# Fitting a nanobody to a bacterial mRNA interferase

This site on a bacterial mRNA interferase mixes hydrophobic side chains with hydroxyls, charges and exposed backbone. The chemical problem is to cover the greasy parts without stranding polar groups away from water or a partner.

Target sequence: MTPAVQHGGLYVADLSPRRGTEPGKPRPVLIIQTDLLNAVGHPSTWVLPCTTRMTGESLLRVLLPRGAAGNAADCEVMIDQSRAIDNRRLKRRLGTVPPRLLAEVKEKLRRLGDI

Starting nanobody: QVQLVESGGGLVQPGGSLRLSCAASGFSSSDYSTLIMGWFRQAPGQGLEAVAAIIWSDGSAYYADSVKGRFTISRDNSKNTLYLQMNSLRAEDTAVYYCAAATLRELISLGGSEYWGQGTLVTVSS

The two are predicted to dock like this:
């Protein structure tokens, strides 16, 4: 049974473009797509990827501490790197981003879209 | 502010048809480019079940497996109205049907959520 895609969920996804024979690197993505579409099985999902390359930058990054949403290591949600991905790239659910951190992500995303 | 008002529910025999309407008001003109609307239903004593959703800007429609081929979601831009055409109705389609909407602005606002109508009852019985 395919895991349900839910707004605010953190999932492992294969986002790397493939070059040559190297496998893509899986990494966490945060689901920002509305559950109105998720609940009817929309085939692609709007996500924000996470990176373990810690910058400490506060404008376009939100720190997700190790274990906060089931992530194995500290990572940063990348506000400026939103993507729609095919749901077949979503592998497994890690957990749910805590409400306080999700609110911070949404506020930064709102600011980016309004300038 | 935003209001969603459903209509068109009623009593119908198995195999029959109904068309539900959801009149939307209070969205800003810029909201429509990111508007997603859908229908959900709840039978007595059951949880909420997604039925169908539509991307307002281009009309792309998505359906739960239980209703594919029988139900059609559509919208009318000139009337700001969402529709659900329900054909080949079955007893298990009996439920209160709710209209729901979300925009990008509401999705990313602090504490934001979907807007919901009050529901309209559909009863399918012989």
């Amino acid at each position: 049974m395919t895991p349900a895609v839910q707004h605010g969920g953190l999932y492992v996804a294969d986002l790397s473009p493939r070059r040559g024979t190297e496998p893509g690197k899986p990494r966490p993505v945060l689901i920002i797509q509305t559950d109105l579409l998720n609940a009817v099985g929309h085939p692609s999902t709007w996500v924000l990827p996470c990176t373990t390359r810690m910058t400490g930058e506060s404008l376009l990054r939100v720190l997700l501490p190790r274990g906060a949403a089931g992530n194995a290591a500290d990572c940063e949600v990348m506000i400026d790197q939103s993507r729609a991905i095919d749901n077949r790239r979503l592998k497994r659910r890690l957990g749910t981003v805590p409400p306080r951190l999700l609110a911070e992500v949404k506020e930064k995303l709102r600011r980016l879209g309004d300038i | 502010q935003v209001q969603l008002v459903e209509s068109g529910g009623g009593l119908v025999q198995p195999g029959g048809s109904l068309r539900l309407s959801c009149a939307a008001s209070g969205f800003s003109s810029s909201d429509y480019s990111t508007l997603i609307m859908g229908w959900f239903r709840q039978a007595p004593g059951q949880g909420l079940e997604a039925v169908a959703a539509i991307i307002w800007s281009d009309g792309s429609a998505y359906y739960a497996d239980s209703v594919k081929g029988r139900f059609t979601i559509s919208r009318d831009n000139s009337k700001n109205t969402l529709y659900l055409q329900m054909n080949s109705l079955r007893a298990e389609d009996t439920a209160v049907y709710y209209c729901a909407a979300a925009t990008l602005r509401e999705l990313i606002s602090l504490g934001g959520s979907e807007y919901w109508g009050q529901g309209t009852l559909v009863t399918v019985s012989s």

Residues are numbered sequentially along each chain, not by an antibody scheme. All structures, and all verdicts on binding, are computed rather than measured. Each mutant is built on and compared with the incumbent, the best design so far.

## Along the CDR3 loop

Problem: What happens on mutating binder alanine 101 to phenylalanine?

Solution: Predicted binding is essentially unchanged, so alanine stays. The ring, like the methyl, only grazes target Leu36 and appears to add little.

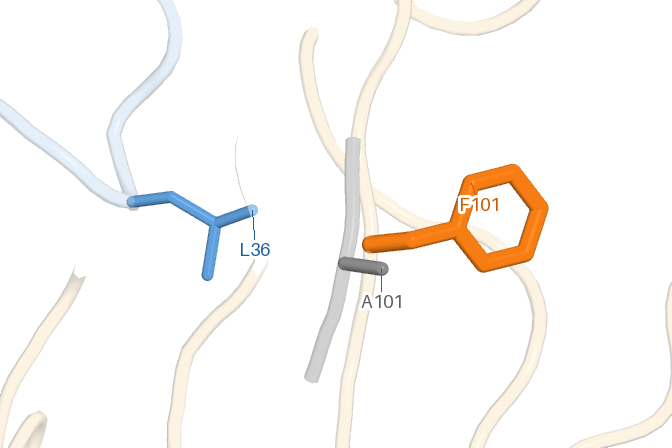
Alanine 101 to phenylalanine beside target Leu36, with the old side chain gray, the new one orange and the target blue. The close-ups each come from a single predicted structure, whose polar contacts are dashed; the description keeps to bonds found in a majority of the models.

Problem: How does binder serine 109 to aspartate fare?

Solution: It scores far below the incumbent. Serine brushes target Lys106, but the mutant has no reliable pose. A nearby positive charge apparently does not guarantee room for a carboxylate.

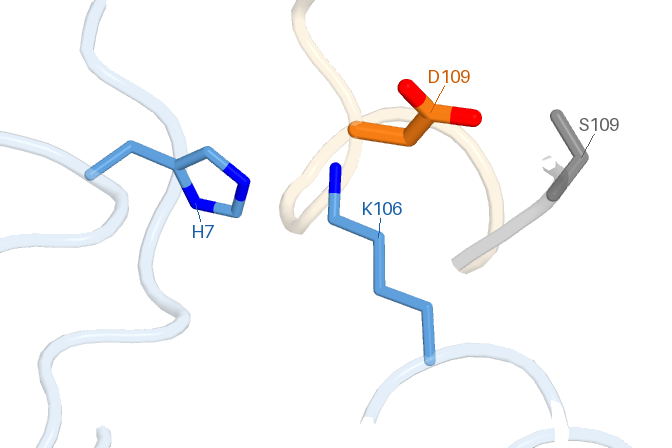
Serine 109 to aspartate, overlaid on the earlier pose, with target His7 and Lys106.

Problem: What comes of binder isoleucine 108 to leucine?

Solution: Predicted binding is much stronger, and this becomes the incumbent. Leucine keeps the packing against target Leu109 and Arg110 and adds Ile32 and Lys106. Branching farther from the backbone probably fits this surface better.

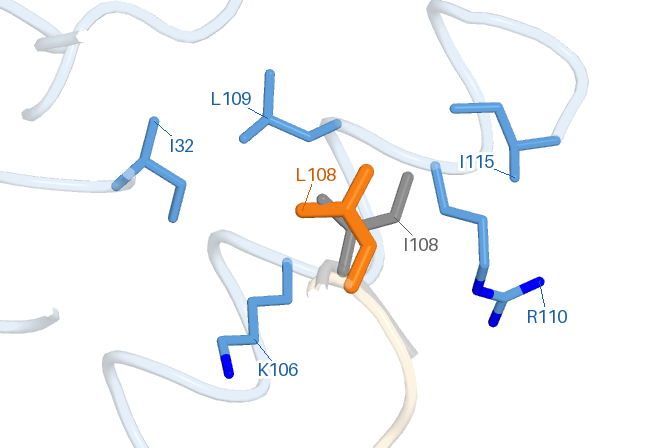
Isoleucine 108 to leucine among target Ile32, Lys106, Leu109 and Arg110.

Problem: What does binder glutamate 114 to arginine do?

Solution: Predicted binding is greatly reduced. Glutamate rests on target Leu36 near the like-charged Asp35, so reversing its charge looks attractive, yet the mutant cannot be placed confidently. The contacts do not explain why.

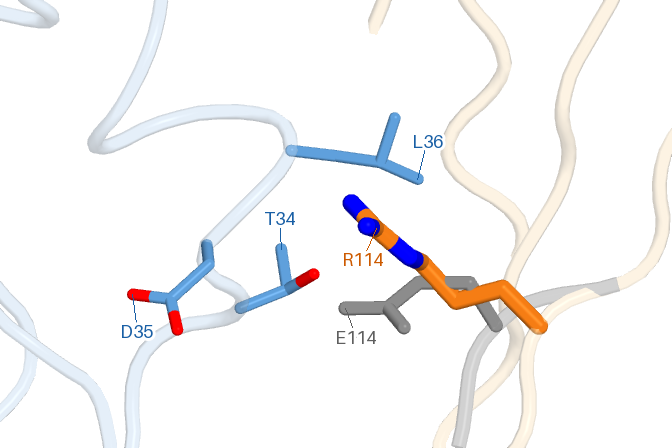
Glutamate 114 to arginine near target Thr34, Asp35 and Leu36.

Problem: And binder alanine 102 to glutamate?

Solution: Predicted binding is improved, and the mutation is kept. Packing on target Leu36 gives way to a hydrogen bond with target Thr34. That polar pairing seems to outweigh packing lost here and at binder Phe40, Ala100 and Arg105.

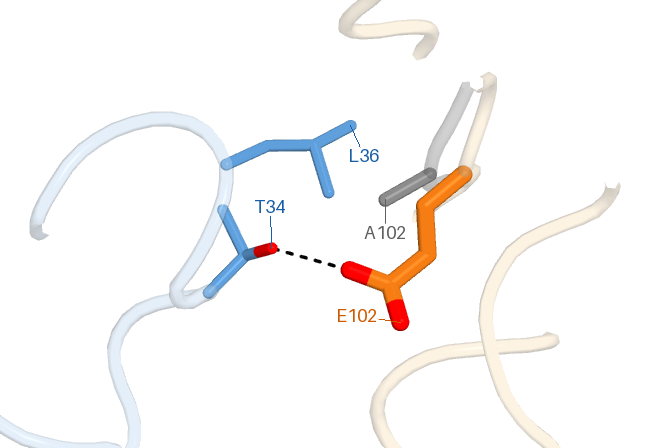
Alanine 102 to glutamate with target Thr34 and Leu36.

## The middle of CDR3

Problem: What if binder leucine 104 to tryptophan accompanies arginine 105 to leucine?

Solution: The pair scores far below the incumbent, with no dependable pose. Leu104 lies against target Trp46 and Ile115, while Arg105 skims that same isoleucine. Tryptophan may be too bulky, but neither mutation is tested alone.

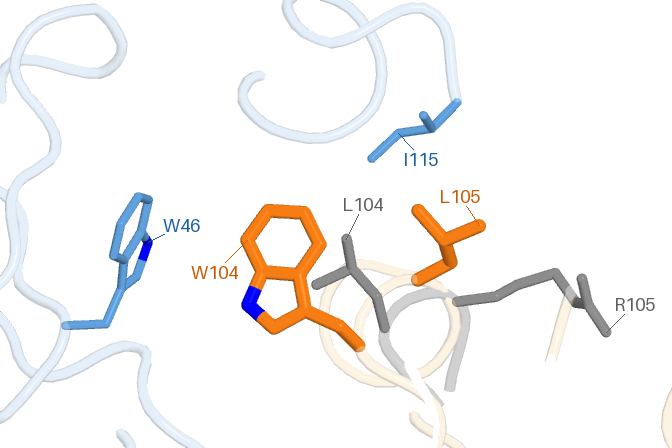
Leucine 104 to tryptophan and arginine 105 to leucine beside target Trp46 and Ile115.

Problem: How do binder leucine 107 to phenylalanine and serine 109 to asparagine fare together?

Solution: Predicted binding is much weaker. The ring trades target Trp46 for packing on Ile32 and Lys106, and asparagine loses serine's light contacts. Binder Leu108 loses target Ile32 and its backbone hydrogen bond to Arg110. The ring may crowd its neighbour, though either mutation could be responsible.

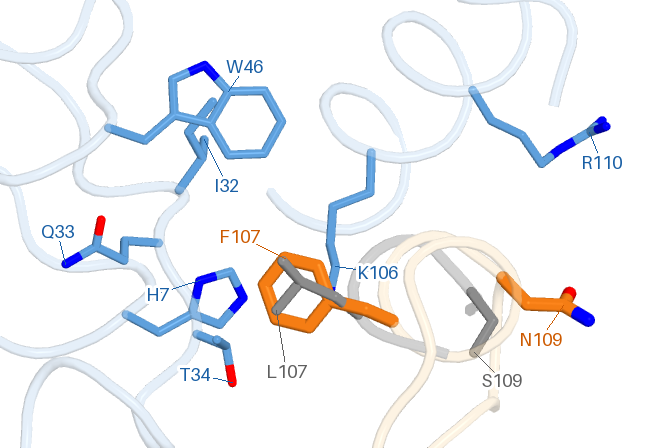
Leucine 107 to phenylalanine and serine 109 to asparagine with target Ile32, Trp46, Lys106 and Arg110.

Problem: What follows from binder leucine 108 to aspartate?

Solution: Predicted binding is sharply reduced, and no convincing pose emerges. Leucine sits against target Ile32, Leu109 and Arg110, where a short carboxylate would probably shed water without replacing the hydrophobic packing.

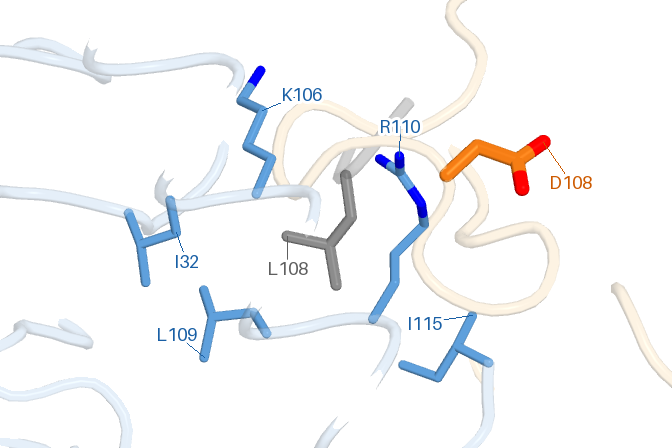
Leucine 108 to aspartate, overlaid on the earlier pose, with target Ile32, Leu109 and Arg110.

Problem: Where does binder leucine 107 to histidine rank?

Solution: It scores about level with the incumbent, which stays. Histidine keeps target His7, Thr34 and the backbone hydrogen bond to Lys106 but loses Trp46, while binder Leu108 loses target Ile32. A new hydrogen bond from histidine to the Ile32 backbone may compensate.

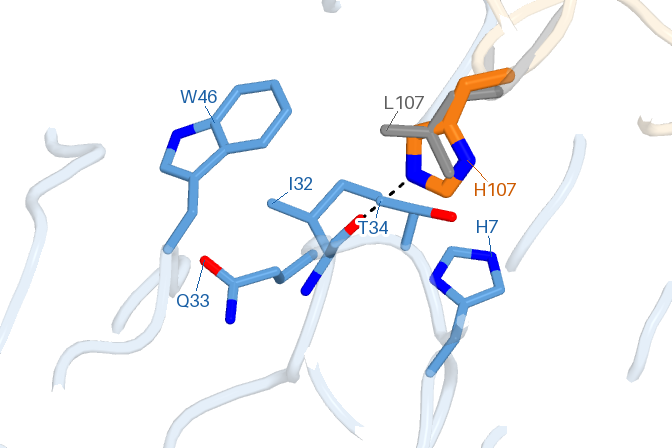
Leucine 107 to histidine among target His7, Ile32, Thr34 and Trp46.

## CDR3 and its surroundings

Problem: What about binder leucine 110 to alanine with glutamate 114 to phenylalanine?

Solution: This mutant scores above the incumbent and replaces it. Alanine largely gives up leucine's contact with target Ala103, while phenylalanine covers target Asp35 as well as Leu36. Binder Ser109 gains a backbone hydrogen bond to target Lys106. A neutral ring plausibly suits Asp35 better than another acid, but the credit cannot be divided.

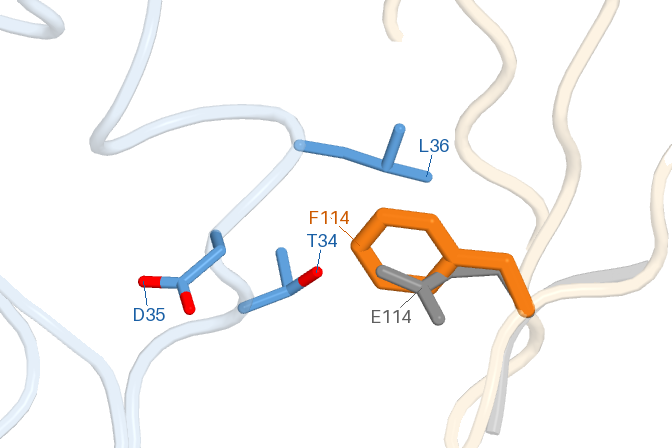
Glutamate 114 to phenylalanine beside target Thr34, Asp35 and Leu36.

Problem: What results from binder alanine 101 to valine plus leucine 108 to aspartate?

Solution: Predicted binding is far weaker, and the pose is uncertain. Ala101 hardly meets target Leu36, whereas Leu108 packs against target Ile32, Leu109 and Arg110. Aspartate alone has a similar effect, making it the likely cause.

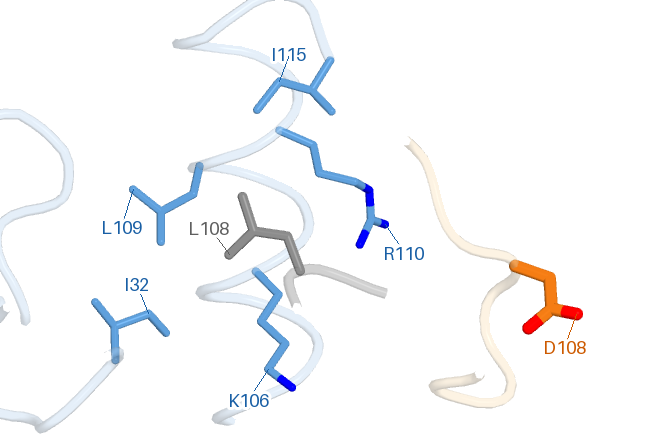
Leucine 108 to aspartate, placed on the earlier pose, near target Ile32, Leu109 and Arg110.

Problem: How does binder glycine 38 to alanine combine with leucine 108 to phenylalanine?

Solution: Predicted binding is reduced. Position 38, in CDR1, grazes target Leu36 either way. Phenylalanine reaches target Trp46, Lys106 and Ile115 but loses Ile32 and the backbone bond to Arg110. Binder Leu107 also loses target Trp46, and binder Ser109 its hydrogen bond. The ring may shift the loop, although its effect is not isolated.

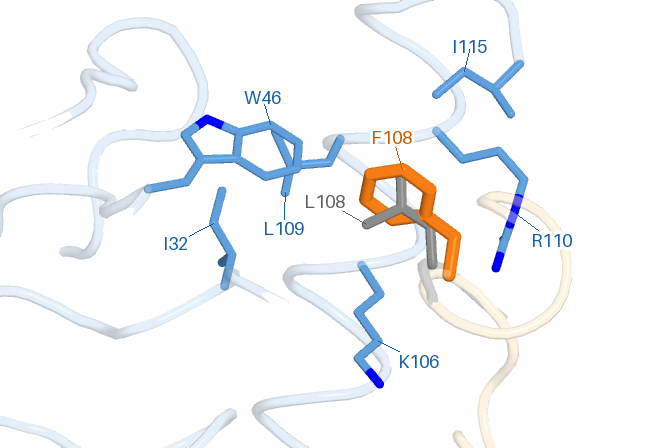
Leucine 108 to phenylalanine among target Ile32, Trp46, Lys106, Arg110 and Ile115.

Problem: What do binder leucine 108 to aspartate and phenylalanine 114 to tyrosine give?

Solution: The mutant scores far below the incumbent and lacks a trustworthy pose. Aspartate could account for this alone, so whether tyrosine can replace phenylalanine against target Asp35 and Leu36 remains open.

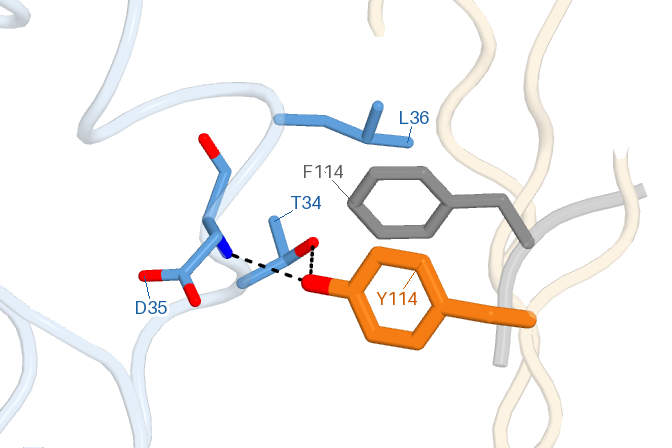
Phenylalanine 114 to tyrosine near target Thr34, Asp35 and Leu36.

Problem: What is the effect of binder leucine 107 to arginine?

Solution: Predicted binding is much weaker. Arginine retains target Thr34 and the backbone bond to Lys106 but loses His7 and Trp46. Since histidine is tolerated, length and charge are likelier obstacles than polarity itself.

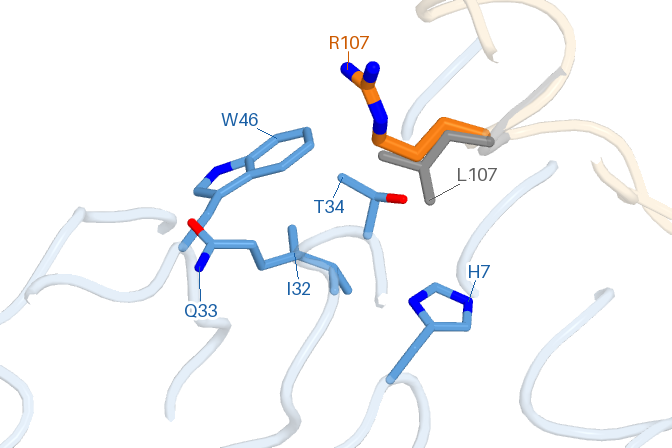
Leucine 107 to arginine with target His7, Thr34 and Trp46.

## Across the CDR loops

Problem: In CDR2, how does binder tyrosine 62 to asparagine compare?

Solution: Predicted binding is about the same, and tyrosine stays. Asparagine keeps target Val40 and His42 but loses Pro43. Its hydrogen bond to that histidine may offset the smaller surface.

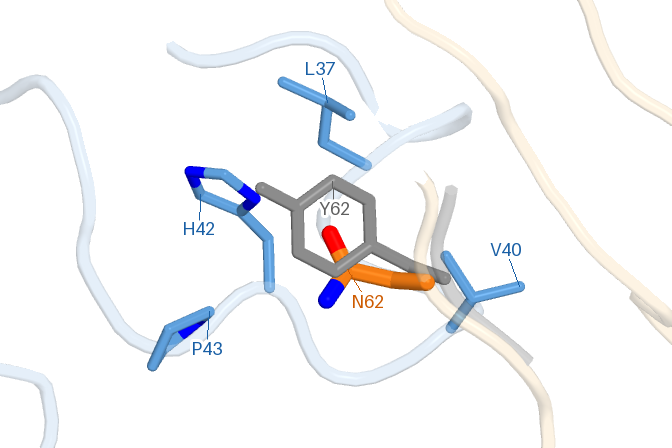
Tyrosine 62 to asparagine beside target Val40, His42 and Pro43.

Problem: In CDR3, what does binder leucine 108 to glutamine do?

Solution: Predicted binding is greatly reduced. Glutamine packs only on target Arg110, losing Ile32, Leu109 and the backbone bond. Binder Leu104 and Leu107 lose target Trp46, and binder Ser109 its hydrogen bond, suggesting that Leu108 seats the whole loop.

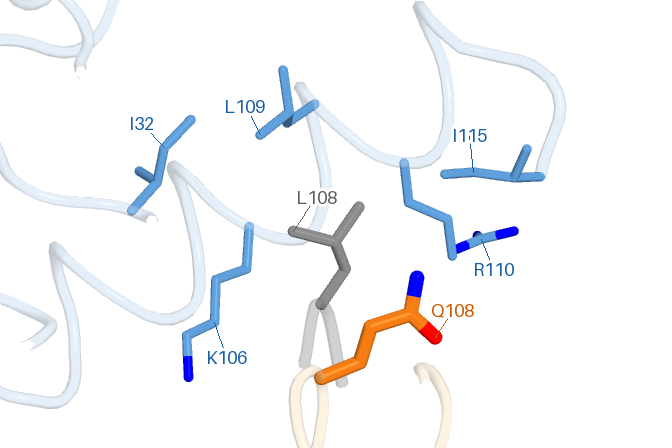
Leucine 108 to glutamine among target Ile32, Leu109 and Arg110.

Problem: And binder serine 109 to threonine?

Solution: The mutant roughly ties with the incumbent and is not kept. The backbone hydrogen bond to target Lys106 disappears, while binder Ala110 gains packing on target Ala103. Either small hydroxyl side chain seems acceptable here.

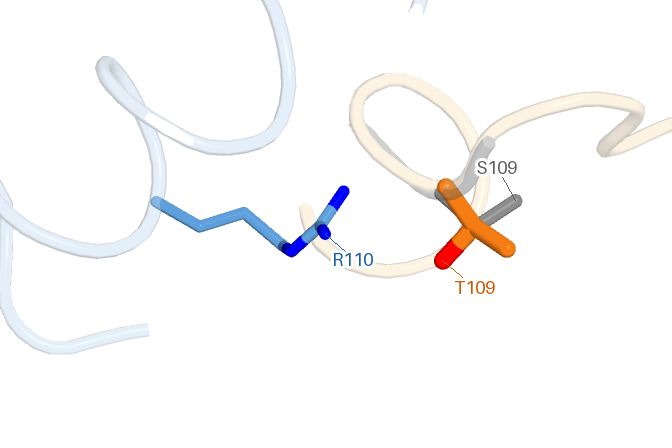
Serine 109 to threonine beside target Arg110.

Problem: In CDR1, what follows from binder isoleucine 36 to threonine?

Solution: Predicted binding is effectively unchanged, so isoleucine remains. Both residues lie against target Leu36 and Leu37, perhaps because they share a branch next to the backbone.

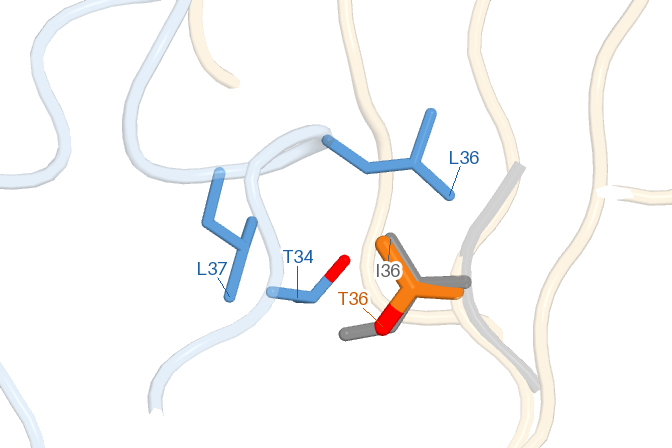
Isoleucine 36 to threonine with target Thr34, Leu36 and Leu37.

## The whole interface

The best design in the series carries isoleucine 108 to leucine, alanine 102 to glutamate, leucine 110 to alanine and glutamate 114 to phenylalanine. Its predicted binding is far stronger than the starting nanobody's, and its interface is modelled with confidence.

Final sequence: QVQLVESGGGLVQPGGSLRLSCAASGFSSSDYSTLIMGWFRQAPGQGLEAVAAIIWSDGSAYYADSVKGRFTISRDNSKNTLYLQMNSLRAEDTAVYYCAAETLRELLSAGGSFYWGQGTLVTVSS

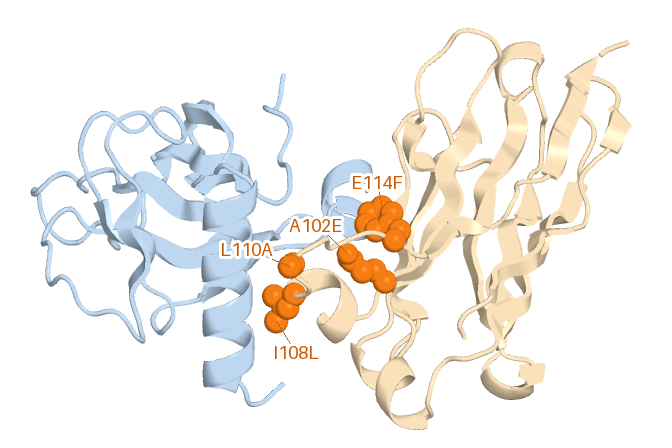
The final complex, with the target pale blue, the binder pale orange and side chains that differ from the start as orange spheres.

Above all, the predictions favor leucine at binder position 108, against target Ile32, Leu109 and Arg110. Binder Leu104 and Leu107 extend this hydrophobic patch over target Trp46, and the loop makes backbone hydrogen bonds to target Lys106 and Arg110. Glutamate is favored at binder position 102, pairing with target Thr34. So is the combination of binder Ala110 and Phe114, with the ring over target Asp35 and Leu36.

Binder Ile36, Tyr62 and the framework residues Phe40 and Ala50 cover the target stretch from Leu36 to Pro43. The modelled binder tolerates threonine at 36 or 109, asparagine at 62, phenylalanine at 101 and histidine at 107.

The predictions disfavor aspartate, glutamine and even isoleucine at binder position 108, arginine at 107 or 114, and aspartate at 109. Large aromatics at 104, 107 and 108 are suspect, though tested only alongside other mutations. At this site, side-chain shape appears a better guide than matching a nearby charge.